Fitting a helical minibinder to an AraC/XylS-type protein

This site posed a problem of mixed chemistry: a binder had to cover exposed alanine, leucine and phenylalanine side chains while accommodating the charges scattered among them. The target was an HTH AraC/XylS-type domain-containing protein from Vibrionaceae. Nothing was tested at the bench, so all structures and effects on binding were computed predictions.

Target sequence: MGLDIPLIDKRVVNHFQQCLREDNSLALRHALLADLALEVKLPFSMDTSSASYVPYNVFILFLQRLRANLSSNEFIAVLLESANQAAKELRFSALSIQDFLDAFPIEKLSVEQSKEGLLVSFERSMQSASRVESELFLIAYTHAYLQAHYAELGKPIRYDLMTANSQVLSELKIQTKTPQYLGQEQTCIHYAPLDTVGVLSVVRAKAKAKAKHMTDARKVAEALSSYIGRIDIDLDTFCALNEIGKRTAQRALKREETTYKAIKESLVIEFAKRVISQQGYSISDVALHLGYADSSQFIRAFKRVNGITPYQWQKGRRKIK

The 63-residue starting binder: MSEEDLEEIEEFFESFERVEDKIIKEYKESGGNPANGFQELFSFYEFFAESFQLLLKRIEKRR

In silico complex, binder last:
């Protein structure tokens, strides 16, 4: 229906990258981590005060490059450990299922309880569905989330994986001791039945959650948000990073009466307002930092978005009420 | 600080220099667009500083 631009919460990405840097087995490979991020345009560091999301496709490519540079044992170990740490560091026990789906690019998560056990089923975007790295990342983090909410949840008794063939899956089996069914039509995690009295009340429960609807303009804005102030991403690069067609993106945005340029301009100007408000940067320095050809172009853009000049904004912020 | 600690610090700097060189090369090949190359270099140095702090912390734990 809309643009396929899956998004991941930047705090999850920051957490994963920090887990990599803190892993003793990777202690001598931090420059490799930087190099892999550079290759796929994953931001090196992210300011948590503003942007909320990273394009998930960029994170999948980073995972893919990481897997190619680590042994299967190393990749699986760091993935599983990061998921275990995420339950605490990202406070999964405090997140509703909707909060979890707002952070992770899962279109629909179904949790069905019965006398036979607990079945967790995933619907994922088409771009993520064929990528083993995404499948493994999402099952590990979803398990950690569910375990944070259900202390009695044991380890999975079976994975159904859409991935048909990958050497990394042998290592997943070794480290988790969980049987795998490969080449399945849907990603699923199976658990043993939960205990007695709770089972009766829960047998009648069926939970499903769907990702919140976002307009295409909002998806573009959220995908750009972590790059504003760091990397100037033009429309061609944005489309390449998200593996979407340029004309398809332009038509989708036109239907919402906007353009990529207008969306990016709005994000840049909101960033500029924060910078100007914080300390005494010159208007020309801010314009240059944000990639404007001269202060006049910046001043016009700022006034178009806010109705007043950046100087007027800065002066008004200093006035006593 | 041991000679082994100093060698580890030297290797850290050398490995990060190789990534820095890639960023600079990309900037030159893009025709020197400051918004594209300069911003990446700045964010790279933030990553570098964080990684260096972790290296120093690890060295201190060995002592």

Each mutant carried one swap in the binder and was compared with the working design, meaning the best sequence up to that point.

The p.Glu26Arg mutant was expected to bind more tightly than the starting binder. In the binder's first helix, Glu26 had only grazed target Leu38, whereas arginine lay against it. The longer side chain probably covered enough of that leucine to offset sitting near the like charge of target Lys41. The swap was kept.

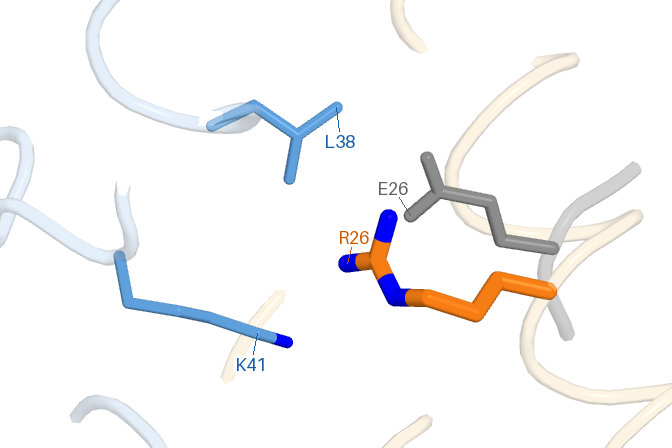
The p.Glu26Arg swap beside target Leu38 and Lys41, with the old side chain gray, the new one orange and target residues blue. These views use one predicted model apiece and draw its polar contacts as dashes; the text follows the consensus of the predictions, so the two can differ.

With p.Leu54Ile, binding was likely to be far poorer. Leu54, in the binder's second helix, had rested on target Arg21 and His30. Isoleucine kept only Arg21, and binder Lys22 lost its packing against target Asp35. Branching closer to the backbone may have spoiled the fit.

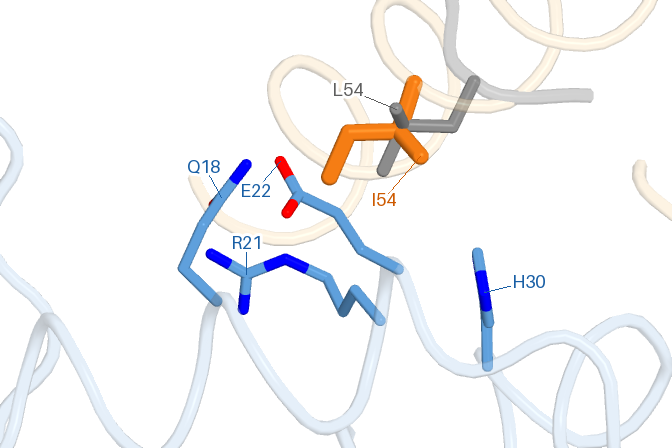
The p.Leu54Ile swap with target Gln18, Arg21, Glu22 and His30.

The modelled interaction of p.Glu40Tyr lost strength against the working design. Tyrosine preserved this second-helix position's contacts with target Leu38 and Ile231, adding target Phe44 and a hydrogen bond between its backbone and that of target Arg230. Binder Lys22 also reached Leu38. These gains did not explain the loss.

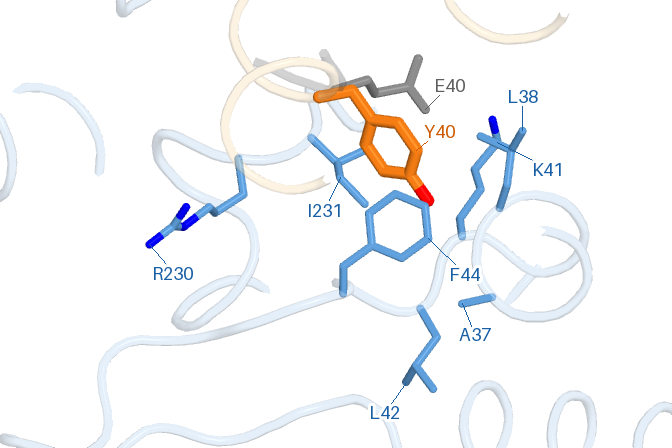
The p.Glu40Tyr swap among target residues including Leu38, Phe44, Arg230 and Ile231.

According to the prediction, p.Phe16Asp bound far worse. The first-helix phenylalanine had covered target His30 and Ala31, and the mutant could not be placed reliably. Presumably a short, charged group was a poor substitute for a ring shielding that surface from water.

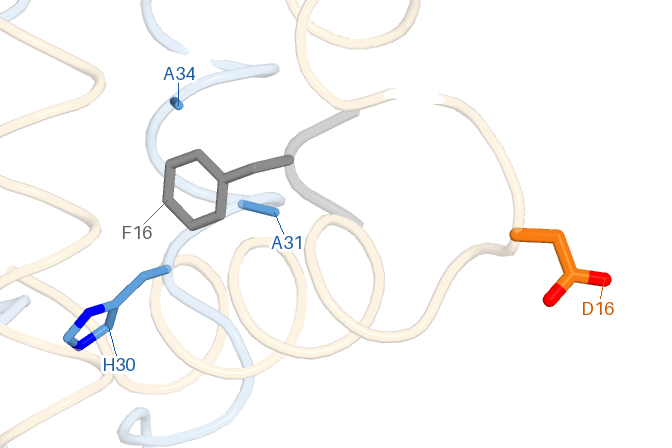
The p.Phe16Asp mutant laid onto the earlier design's pose, with target His30, Ala31 and Ala34.

As I read the prediction, p.Leu54Ser was a large loss for binding. Serine hardly reached target Arg21 and His30, where leucine had packed. Binder Ser51 also lost a hydrogen bond to His30, although binder Ser43 gained contact with target Phe44. Serine was probably too small and polar to fill the space.

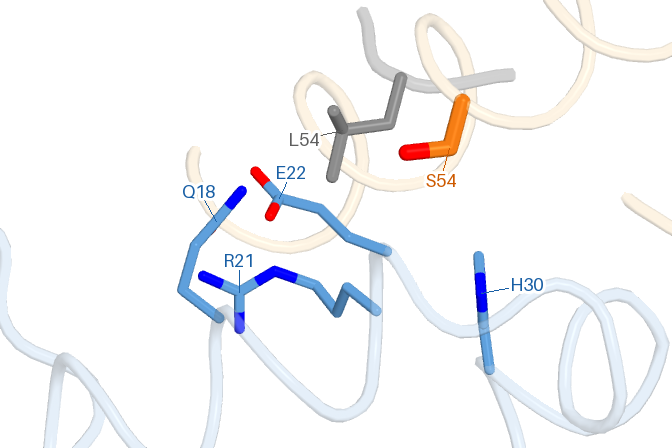
The p.Leu54Ser swap with target Gln18, Arg21, Glu22 and His30.

The p.Lys22Arg mutant was expected to bind much less tightly. Lys22, in the binder's first helix, had lain against target Asp35 and formed a salt bridge with it. Arginine retained the charge but gave no trustworthy bound arrangement, suggesting that charge alone was not enough.

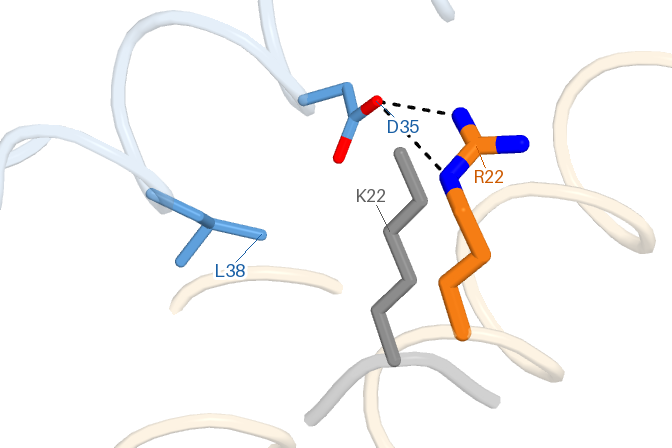
The p.Lys22Arg swap beside target Asp35 and Leu38.

With p.Glu46Lys, predicted binding was far poorer. The second-helix glutamate had formed a salt bridge with target Arg230, while lysine merely brushed target Ser45. Reversing the charge plausibly turned attraction into repulsion.

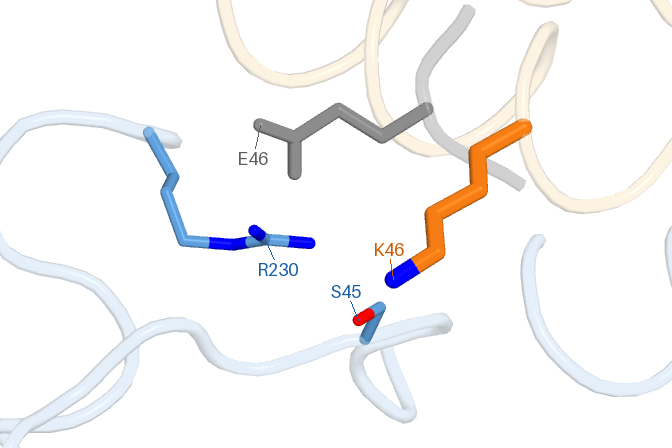
The p.Glu46Lys swap beside target Ser45 and Arg230.

The computed interaction of p.Val19His weakened sharply. Valine had sat in the first helix against target Ala31 and Asp35, and the histidine mutant's placement was uncertain. A bulkier, more polar ring may not have fitted so close to the target helix.

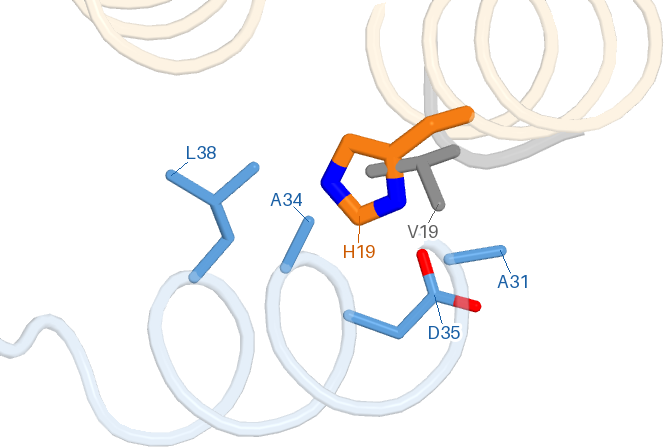
The p.Val19His swap with target Ala31, Ala34, Asp35 and Leu38.

The prediction had p.Arg58Phe binding better than the working design. Late in the second helix, arginine had rested only on target Ala27. Phenylalanine spread across target Asn24, Ala27 and Leu28, and binder Lys22 picked up target Leu38. The ring seemed better suited to this largely nonpolar patch, and it joined Arg26 in the working design.

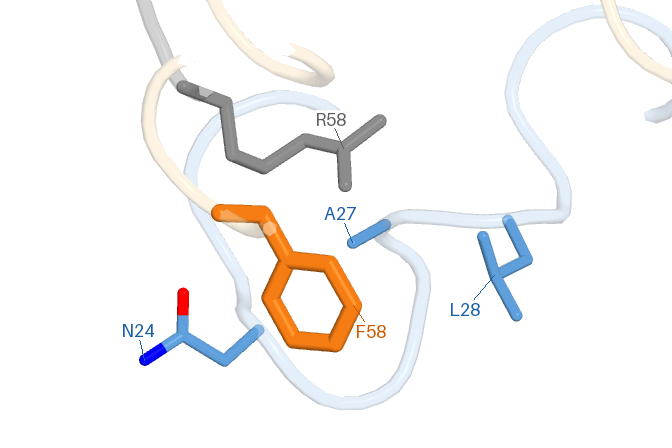
The p.Arg58Phe swap with target Asn24, Ala27 and Leu28.

To my eye, p.Ala35Glu was a loss for predicted binding. This binder loop alanine had skimmed target His289, Leu290 and Gly291. Glutamate brought a negative charge near target Asp232, making repulsion the likely cause.

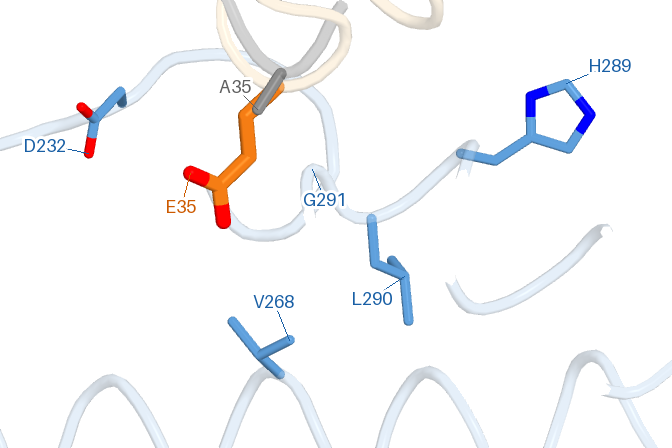
The p.Ala35Glu swap with target Asp232, Val268, His289, Leu290 and Gly291.

The p.Phe47Met mutant was expected to bind far less tightly. From the middle of the second helix, phenylalanine had spanned target Arg21, Ala34 and Phe44, and methionine missed Arg21. Binder Val19 also lost target Ala34, while binder Arg26 lost both packing and a hydrogen bond at target Leu38. The rigid ring may have helped seat both helices.

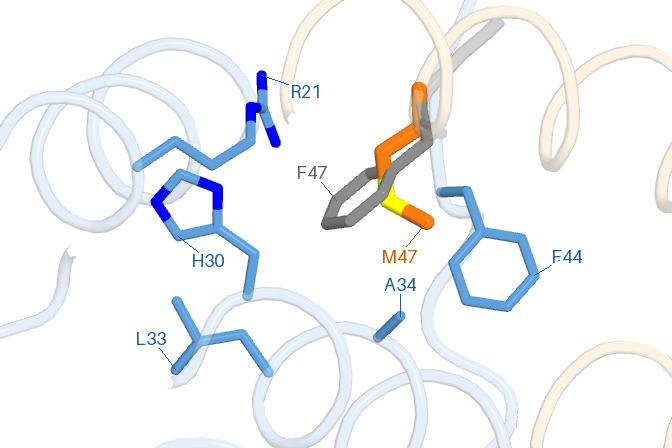
The p.Phe47Met swap with target Arg21, His30, Leu33, Ala34 and Phe44.

When p.Leu54Ile was made again, now alongside Phe58, binding was likely to be poorer. Both isomers contacted target Arg21, Glu22 and His30, but binder Ser51 lost its hydrogen bond to His30 and binder Lys22 lost target Leu38. The altered shape may have shifted the rest of the interface.

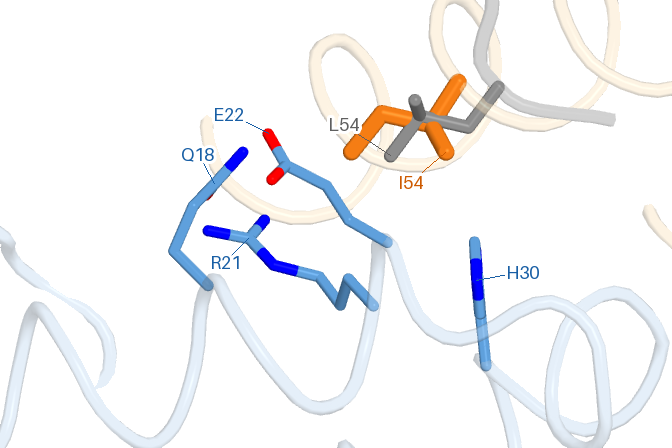
The p.Leu54Ile swap beside target Gln18, Arg21, Glu22 and His30.

The modelled interaction of p.Ser51Ala lost a great deal of strength. Alanine still sat against target His30 from the second helix, but lacked the hydroxyl that had hydrogen-bonded to it. That bond probably mattered more than the new contact between binder Asn36 and target Asp232.

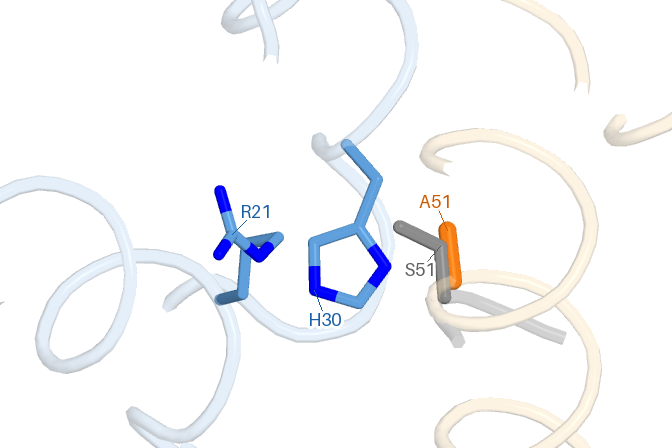
The p.Ser51Ala swap beside target Arg21 and His30.

According to the prediction, p.Gln39Phe bound about as well as the working design. Early in the second helix, glutamine had contacted target Gly229 and Arg230, whereas phenylalanine met target Gly229, Phe271 and His289. Binder Ser43 lost its hydrogen bond to Arg230, perhaps cancelling the aromatic gains. Gln39 stayed.

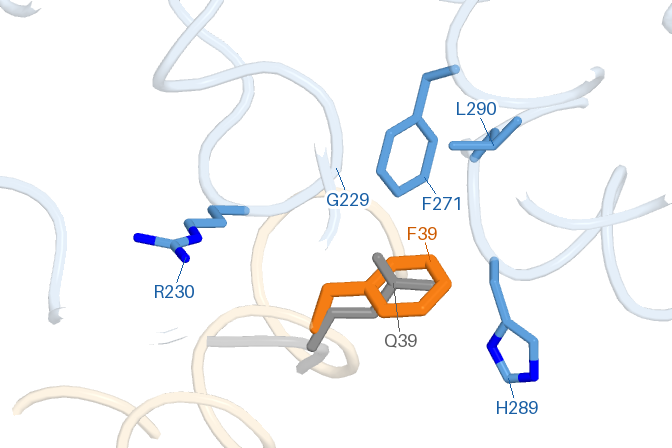
The p.Gln39Phe swap with target Gly229, Arg230, Phe271, His289 and Leu290.

I read p.Glu40Asn as a loss for computed binding. In the working design, Glu40 now lay against target Phe44 and hydrogen-bonded to its backbone. Asparagine, apparently too short, only grazed target Phe44, Arg230 and Ile231, and binder Ser43 lost its bond to Arg230.

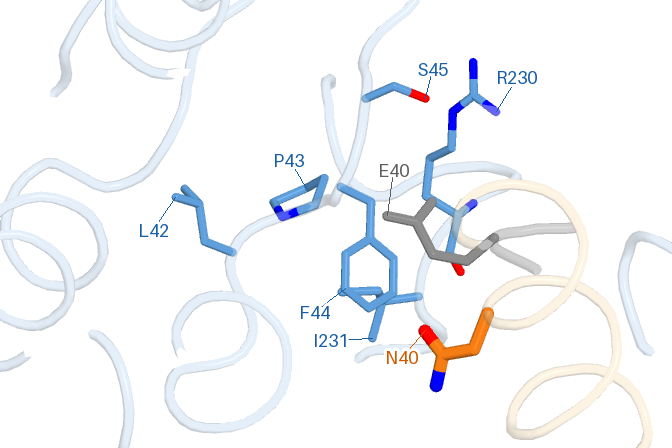
The p.Glu40Asn swap among target residues including Phe44, Arg230 and Ile231.

The p.Glu40Asp mutant was expected to bind less tightly. Aspartate traded glutamate's hold on target Phe44 for a salt bridge to target Arg230 and contact with target Ile231, while binder Arg26 let go of target Leu38. Together with the tyrosine and asparagine results, this suggested that the position suited a carboxylate with glutamate's reach.

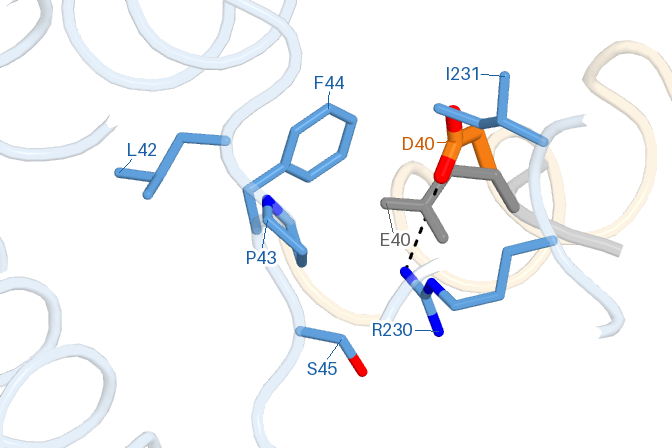
The p.Glu40Asp swap among target residues including Phe44, Arg230 and Ile231.

With p.Phe58Lys, predicted binding was far poorer. Lysine kept target Ala27 but gave up target Asn24 and Leu28, and binder Lys22 lost target Leu38. This echoed the original arginine, suggesting that flexible, charged chains covered the patch less well than a ring.

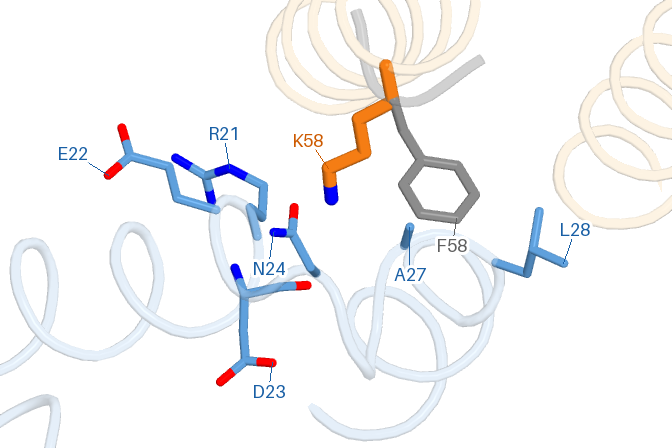
The p.Phe58Lys swap among target residues including Asn24, Ala27 and Leu28.

The best design overall was p.Glu26Arg/p.Arg58Phe, predicted to bind far better than the start: MSEEDLEEIEEFFESFERVEDKIIKRYKESGGNPANGFQELFSFYEFFAESFQLLLKFIEKRR

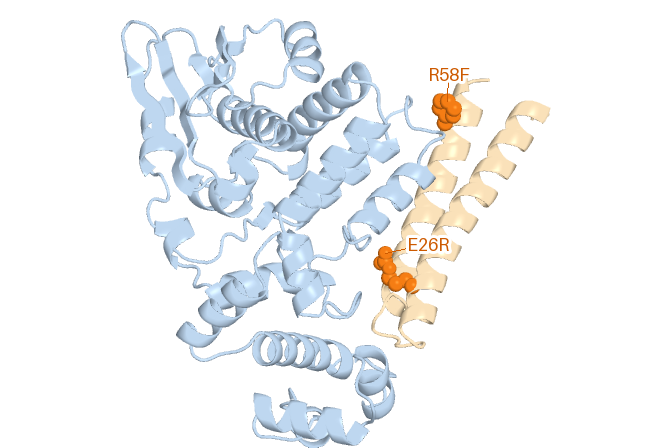
The whole final complex, with the target pale blue, the binder pale orange and the p.Glu26Arg/p.Arg58Phe side chains as orange spheres.

For this target, the predictions favored a closely fitted nonpolar face. On the binder, that meant Phe16 over target His30 and Ala31, Phe47 across target Arg21, Ala34 and Phe44, and Phe58 on the patch around target Leu28. Compact Val19 and Leu54, with its branch away from the backbone, completed that face.

Among the binder's polar residues, they favored Lys22 paired with target Asp35, Arg26 reaching target Leu38, Glu40 bonded to the backbone of target Phe44, and the Ser51 hydroxyl at target His30. Binder position 46 preferred glutamate to lysine, although its salt bridge was absent from the final model, and position 39 tolerated a ring. The predictions argued against placing an acid near target Asp232, replacing interface rings with charged groups, and assuming that a similar side chain would do, since even conservative swaps at binder positions 22, 40 and 54 weakened modelled binding.